Scientist: The target is Nitrilase/cyanide hydratase and apolipoprotein N-acyltransferase from Mycobacteriales.

Target sequence: MRIALAQIRGSTDPAENLDLVEEYTGRAAEAGASLVLFPEATICRFGVPPAEIAEPFDGPWASAVRGIAARAGVVVVAGMYVPSDDDDRVTNTLIATGPGVDARYDKIHLYDAFGFSESKTVAPGRDPVVITVESESGPVKVGLTLCYDIRFPELYVELAERGAEIITAHASWGNGPGKIDQWTLLARARAIDTSTVVAAVGQAYPGDEIAALGPTGVGHSVVASALGEVLASAGADPQLLMCDIDLEAARAARQTVAVMHNRSEAVRSSRERSSPAVRSSRERSSPAVRSSRER

Starting minibinder: QRYKFAGEDDFSPKEFYNLQLFKYQFLHLLDANGGKDPEKVAERLAKDADPKIKEYMADFVQKAEEDGIDLMDVFRSI

Co-folded model of the target and the binder:
């Protein structure tokens, strides 16, 4: 399966960024990609209050992205902001659109740290999302994540449990010390954790002046194999990063290392043994207890 | 747990967003100063800022110091 990571240098003008979506999607289609990934906040670079740029999920910007994907015959995953039912807050959203795909992912894990609170302006999502992308080798399940989500292995495990073979991370990554190394480390770690391919697309580095304004991107988009190897990587500058994913090799790695099959229930079983209402191991019908040959 | 700082709940969503931009600029300036003298760096940056921002920034730096938070570690986490 061939994928593209569109490491764009987004602006604060949604119309200009839509032109970038059209250009990079067209180039991805010409290069034979089935899927093209755009960064977090594709609609508008960090530096503008999201409430000023949020549009309905069926609004003009999203409709234009759907039109681009349909004409190119490629699945596009792009970042936007959508008005929410919660006061002045918006959702930090991915639109996934193209052949057989129409999906929405709202960022579950919001960046709330010492002195910084995404949750003041963004309402959290509730639902993990897996899409199915058609390829020459058949259908591929792709799990969707946004930026800060990459620090939460439990989401990646859930996406892999839902059958994701590729998990995407879409970011406008912070420009602080050691942040590029953290981004790359996290992408590789999540791939190993789940025996999935992790495709991590970021906003390109915008230059020193814009970088000082906030998490405006660092570049360094990366694809990590199910064994945590770097399959493709970018520098800081705008580029279309192409990657051929060997899904048979990824499926073989998942079977051989078996991390998803061998996940220990020990933490869950420990809590259950401590509960006054604990049932016998026989009544629980655990496959591991029923027959060791079936494990 | 999230921290709360002086007057934080009185900022509109737009004002709070702009305050987060201001804090990010502060962290860049602190890094350029070798991570040293966060009170002086904050005072210089906030010199001509709205009084709400000055009060907030003073409390932000003070609480980091009181709780032993290295603001350069905050910068590495954003």
């Amino acid at each position: 399966m061939r994928i593209a990571l569109a490491q764009i240098r987004g602006s604060t003008d949604p119309a200009e960024n839509l032109d970038l979506v059209e250009e990079y999607t067209g180039r991805a289609a010409e290069a034979g990609a089935s899927l093209v990934l755009f960064p977090e906040a594709t609609i508008c670079r960090f530096g503008v209050p999201p409430a000023e740029i949020a549009e309905p999920f069926d609004g003009p910007w999203a409709s234009a992205v759907r039109g681009i994907a349909a004409r190119a015959g490629v699945v596009v995953v792009a970042g936007m902001y959508v008005p929410s039912d919660d006061d002045d807050r918006v959702t930090n959203t991915l639109i996934a659109t193209g052949p057989g795909v129409d999906a929405r992912y709202d960022k579950i894990h919001l960046y709330d740290a010492f002195g910084f609170s995404e949750s003041k302006t963004v309402a959290p999502g509730r639902d993990p999302v897996v899409i199915t992308v058609e390829s020459e080798s058949g259908p591929v399940k792709v799990g969707l994540t946004l930026c800060y989500d990459i620090r939460f292995p439990e989401l990646y495990v859930e996406l892999a449990e839902r059958g994701a073979e590729i998990i995407t991370a879409h970011a406008s990554w912070g420009n602080g010390p050691g942040k590029i190394d953290q981004w790359t480390l996290l992408a590789r770690a999540r791939a190993i954790d789940t025996s999935t391919v992790v495709a991590a697309v970021g906003q390109a580095y915008p230059g020193d002046e814009i970088a000082a304004l906030g998490p405006t991107g660092v570049g360094h988009s990366v694809v990590a194999s199910a064994l945590g190897e770097v399959l493709a990587s970018a520098g800081a500058d705008p580029q279309l990063l192409m990657c051929d994913i060997d899904l048979e090799a990824a499926r073989a790695a998942r079977q051989t290392v078996a991390v998803m099959h061998n996940r220990s229930e020990a933490v869950r079983s420990s809590r259950e043994r401590s509960s006054p209402a604990v049932r016998s191991s026989r009544e629980r019908s655990s496959p591991a207890v029923r027959s060791s040959r079936e494990r | 747990q999230r921290y709360k700082f002086a007057g934080e709940d009185d900022f509109s969503p737009k004002e709070f967003y702009n305050l987060q931009l201001f804090k990010y600029q502060f962290l860049h300036l602190l890094d350029a100063n070798g991570g040293k003298d966060p009170e002086k760096v904050a005072e210089r940056l906030a010199k001509d800022a709205d009084p709400k921002i000055k009060e907030y920034m003073a409390d932000f730096v003070q609480k980091a110091e009181e709780d032993g938070i290295d603001l350069m570690d905050v910068f590495r986490s954003i």

The structures and binding changes we discuss are predictions, not measurements.

The first step is p.Asp31Tyr in the binder. What happens?

Colleague: It is predicted to be beneficial and becomes the current lead. Asp31 only grazes target Pro177, whereas tyrosine rests against it, probably because an aromatic face suits the nonpolar proline ring. Binder Tyr24 also gains a hydrogen bond to target Asn175.

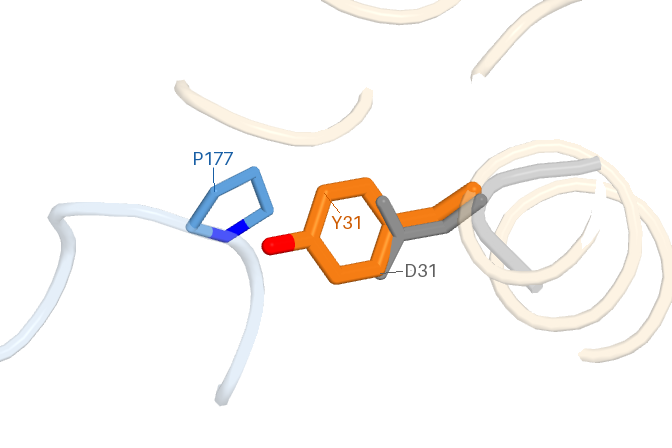
The p.Asp31Tyr mutation beside target Pro177, with the old side chain gray, the new one orange and the target blue. Dashes in these pictures mark polar contacts in a single prediction; a bond that most other predictions lack is treated as absent in the text.

Scientist: What about p.Phe5Tyr with p.Lys23Asn?

Colleague: The pair is predicted to be deleterious, so it is dropped. Tyr5 keeps target Phe114 but loses Gly115, and binder Tyr24 loses its new hydrogen bond. Asn23 preserves lysine's contacts with target Gly115 and Phe116, though neither mutation is tested alone.

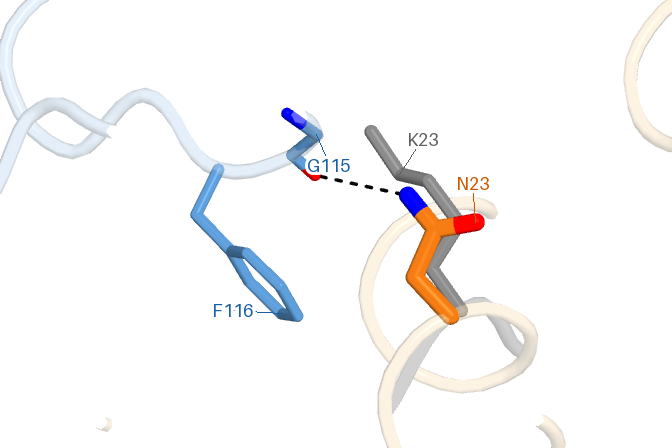
The p.Lys23Asn mutation with target Gly115 and Phe116.

Scientist: And p.Gln20Leu with p.Arg76Pro?

Colleague: That is predicted to be severely damaging, and the current lead stays. Leu20 contacts target Phe46 and Phe116 but cannot make glutamine's hydrogen bond to the Ser117 backbone. Pro76 leaves target Pro177 and Gln182 for Tyr111 and Phe116, and binder Ser77 changes hydrogen-bond partners. Proline may distort this helix.

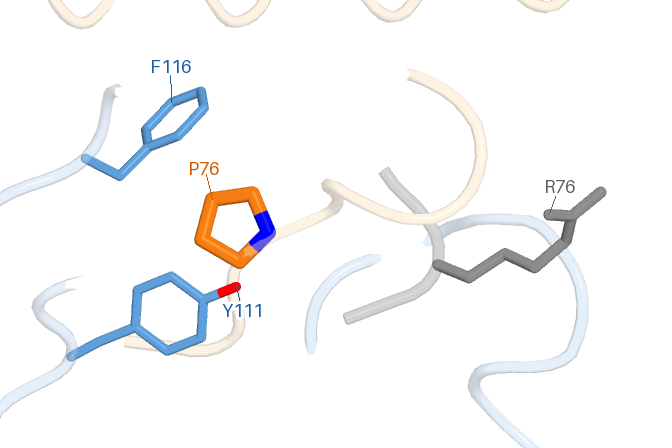
The p.Arg76Pro mutation near target Tyr111 and Phe116, with the old binder overlaid on the new pose.

Scientist: How do p.Gln20Met and p.Arg76Tyr fare?

Colleague: They are predicted to be strongly deleterious and are discarded. Methionine, like leucine, gains target Phe46 and loses the Ser117 bond, suggesting that hydrophobic contact cannot replace it. Tyr76 keeps target Pro177, but its backbone bonds to Lys179 instead of Gln182. Binder Tyr24 also loses its bonds to target Asn175.

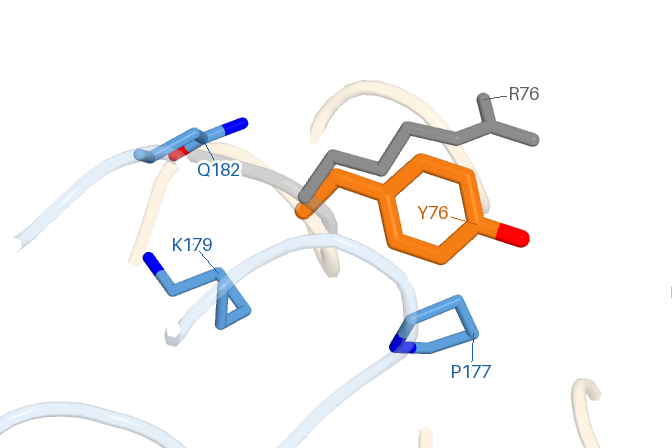
The p.Arg76Tyr mutation with target Pro177, Lys179 and Gln182.

Scientist: Next come p.Lys23Met, p.Phe75Tyr and p.Ile78Val.

Colleague: Predicted to be advantageous together, all three enter the current lead. Met23 still contacts target Phe116 but gives up a bond to the Gly115 backbone, which binder Tyr56 now supplies. Tyr75 stays against target Gly176 and Pro177. The backbones of binder Ser77 and Val78 gain bonds to target Tyr111, perhaps because the smaller valine lets the tail settle closer.

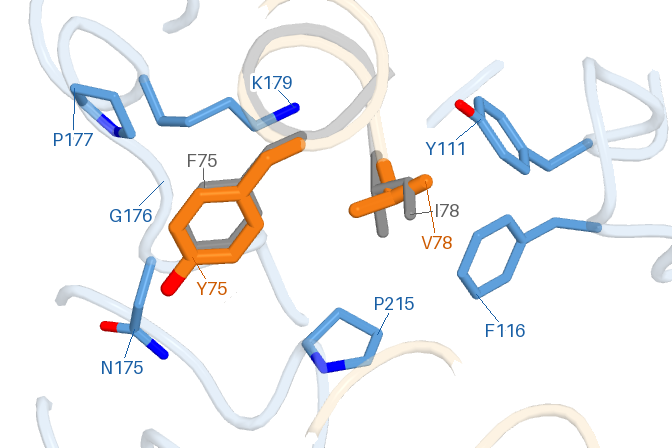
The p.Ile78Val and p.Phe75Tyr mutations with target Tyr111, Phe116, Gly176, Pro177 and Lys179.

Scientist: What do p.Arg2Ala, p.Tyr17Arg and p.Phe60Ile do?

Colleague: This step is predicted to be damaging and is not kept. Tyr17 lies along the target loop from Phe46 to Pro50, hydrogen bonding to the Gly47 and Val48 backbones. Arginine retains only target Pro49 and Pro50, a plausible cause of the decline. Ile60 loses target Gly115, and binder position 2 has no lasting contact either way.

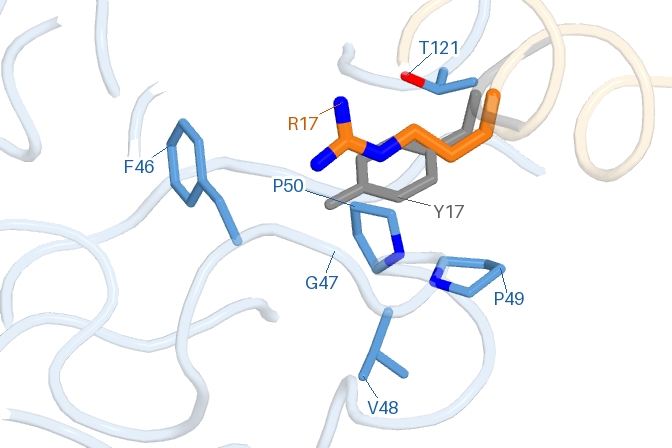
The p.Tyr17Arg mutation beside target Phe46 through Pro50.

Scientist: How about p.Asp9Glu with p.Arg76His?

Colleague: They are predicted to be deleterious, leaving the current lead unchanged. Glu9 preserves the salt bridge to target Lys120. His76, however, scarcely reaches target Pro177 and loses the backbone bonds to Lys179 and Gln182, so a loosened helix end may be responsible.

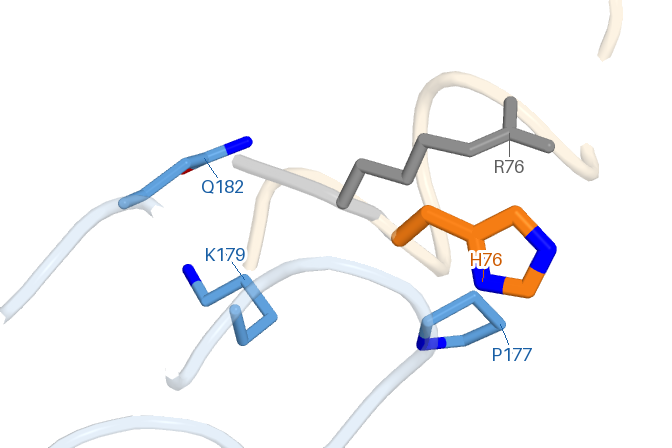
The p.Arg76His mutation with target Pro177, Lys179 and Gln182.

Scientist: And p.Arg2Leu, p.Gln20Asn and p.Arg76Met?

Colleague: The combination is predicted to be neutral and is not adopted. Leu2 makes no stable contact. Asn20 keeps an amide, holding the target's Ser117 backbone and adding a bond to Gly115. Met76 retains target Pro177 and Lys179 without Gln182. Tyr76 has those same contacts, which points toward Met20 in that earlier large decline.

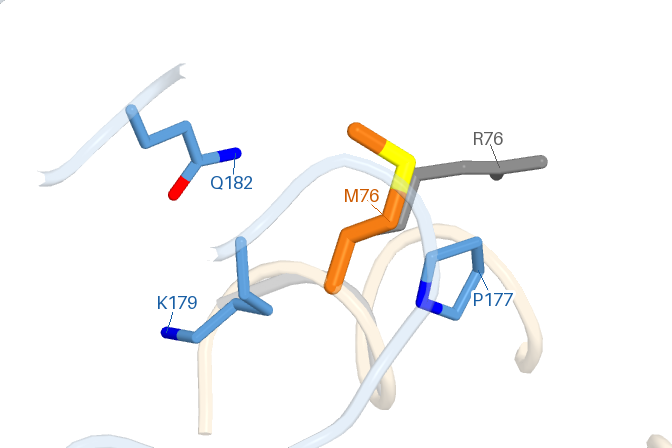
The p.Arg76Met mutation with target Pro177, Lys179 and Gln182.

Scientist: What follows from p.Phe60Tyr with p.Lys63Leu?

Colleague: They are predicted to be tolerated, with no clear gain, so the current lead stands. Tyr60 adds a hydrogen bond to the target's Phe114 backbone, while Leu63 leaves Phe114 for target Ser291. Binder Ser77 loses its backbone bond to target Tyr111. These changes may cancel.

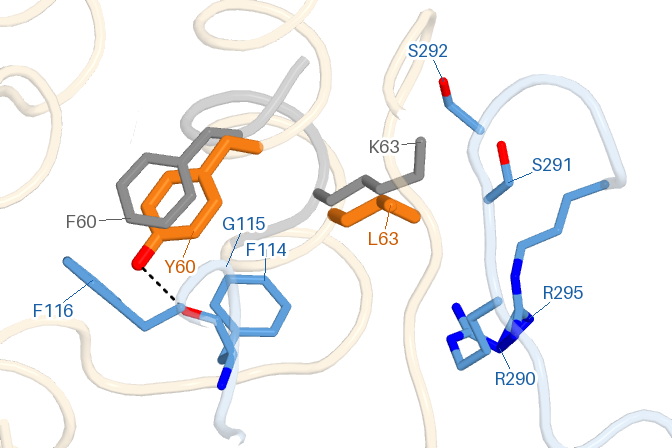
The p.Phe60Tyr and p.Lys63Leu mutations with target Phe114, Gly115 and Ser291.

Scientist: Now take p.Arg2Tyr, p.Tyr24Phe and p.Val78Leu.

Colleague: Together they are predicted to be damaging and are set aside. Lacking the hydroxyl, Phe24 loses the bond to the target's Asn175 backbone, and the bulkier Leu78 loses a backbone bond to target Tyr111. These losses may outweigh the new contacts of Tyr2 with target Asp112 and of Phe24 with target Phe46 and Phe116.

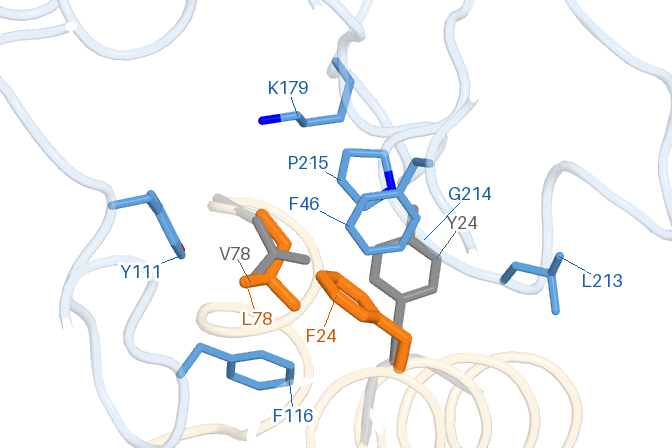
The p.Tyr24Phe and p.Val78Leu mutations with target Phe46, Tyr111, Phe116, Lys179 and Leu213 through Pro215.

Scientist: What about p.Gln20Asn with p.Phe60Ile?

Colleague: This pair is predicted to be beneficial and joins the current lead. Asn20 preserves the contact with target Phe116 and the bond to Ser117. Ile60 keeps target Phe114 but releases Gly115, which binder Met23 now touches, while binder Tyr24 gains target Phe116. Smaller side chains may let neighbours close in, but binder Tyr17 loses some contacts, so the explanation is incomplete. Both mutations appear earlier without a gain, suggesting that their partners matter.

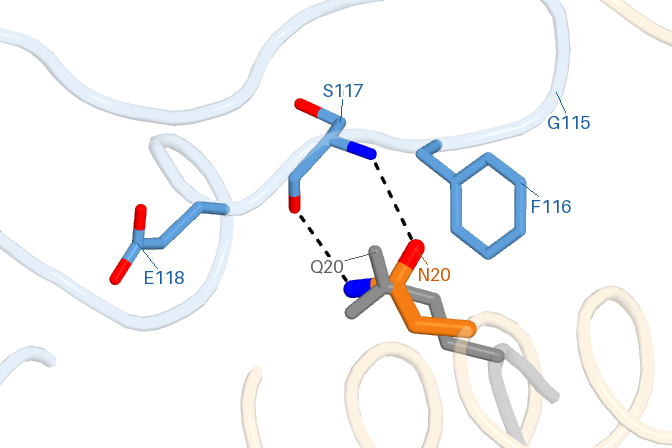
The p.Gln20Asn mutation beside target Gly115 through Glu118.

Scientist: What does p.Ser77Thr do alone?

Colleague: It is predicted to be neutral and is not carried forward. Threonine keeps the backbone bonds to target Tyr111, Arg151 and Lys179. Its hydroxyl adds a bond to Tyr111 without evident benefit, so the backbone probably matters more here.

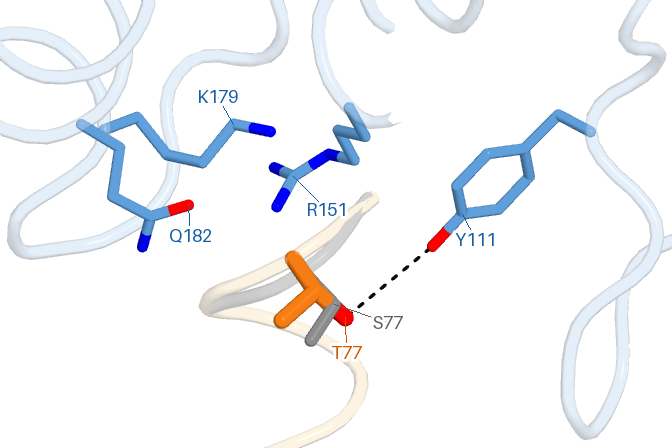
The p.Ser77Thr mutation with target Tyr111, Arg151 and Lys179.

Scientist: And p.Lys63Val together with p.Ser77Thr?

Colleague: That is predicted to be tolerated, about level with the current lead, which stays. Valine touches target Phe114 as lysine does, suggesting that the charge is dispensable, and Thr77 again preserves the backbone bonds.

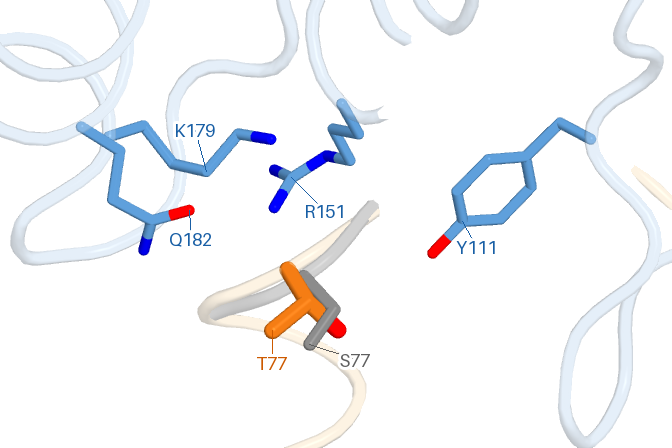
The p.Ser77Thr mutation near target Tyr111, Arg151, Lys179 and Gln182.

Scientist: How do p.Asn20Gly, p.Gln25His and p.Ala64Gly fare?

Colleague: The set is predicted to be deleterious and is dropped. Gly20 loses the bond to target Ser117 and most contact with Phe116. His25 still touches target Leu213 but no longer bonds to its backbone, and Gly64 hardly reaches target Phe114. The glycines may also destabilize their helices.

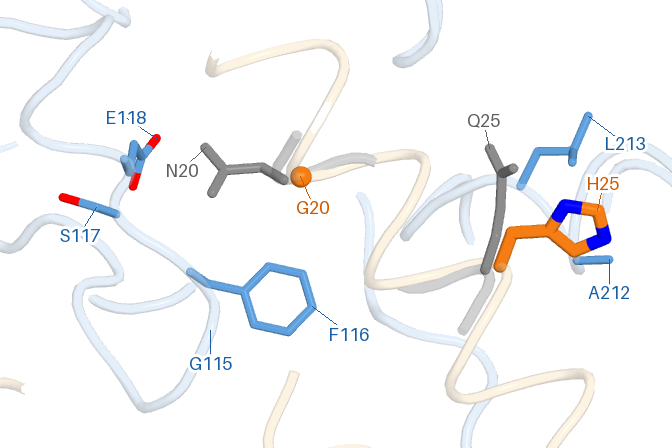
The p.Gln25His and p.Asn20Gly mutations with target Phe116, Ser117 and Leu213.

Scientist: Which design is best overall?

Colleague: The one carrying p.Gln20Asn, p.Lys23Met, p.Asp31Tyr, p.Phe60Ile, p.Phe75Tyr and p.Ile78Val. Together these are predicted to be highly advantageous over the start, with a confidently modelled interface.

Final sequence: QRYKFAGEDDFSPKEFYNLNLFMYQFLHLLYANGGKDPEKVAERLAKDADPKIKEYMADIVQKAEEDGIDLMDVYRSV

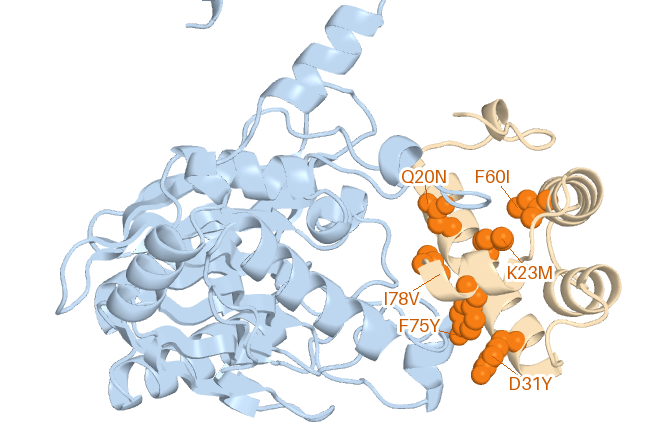
The final complex, with the target pale blue, the binder pale orange and side chains that differ from the start as orange spheres.

Scientist: What does this target want from a binder?

Colleague: The predictions favor a largely nonpolar cradle for target Phe114 and Phe116, built from binder Tyr3, Phe5, Met23, Leu27, Ile60, Ala64, Ile69, Leu71 and Val74. Around it, they favor polar groups that reach the target's backbone: binder Tyr17 to Gly47, an amide at position 20 to Ser117, Tyr24 to Asn175 and Gln25 to Leu213. Binder Glu8 and Asp9 pair with target Lys120, and binder Lys14 with target Glu52.

They also favor binder Tyr31 against target Pro177, the only gain isolated to one mutation, and a tail at positions 76 to 78 whose backbone reaches target Tyr111 and Lys179. Judging from combined mutations, they disfavor leucine, methionine or glycine at binder position 20, replacing Tyr17 or Tyr24, and proline or histidine at 76.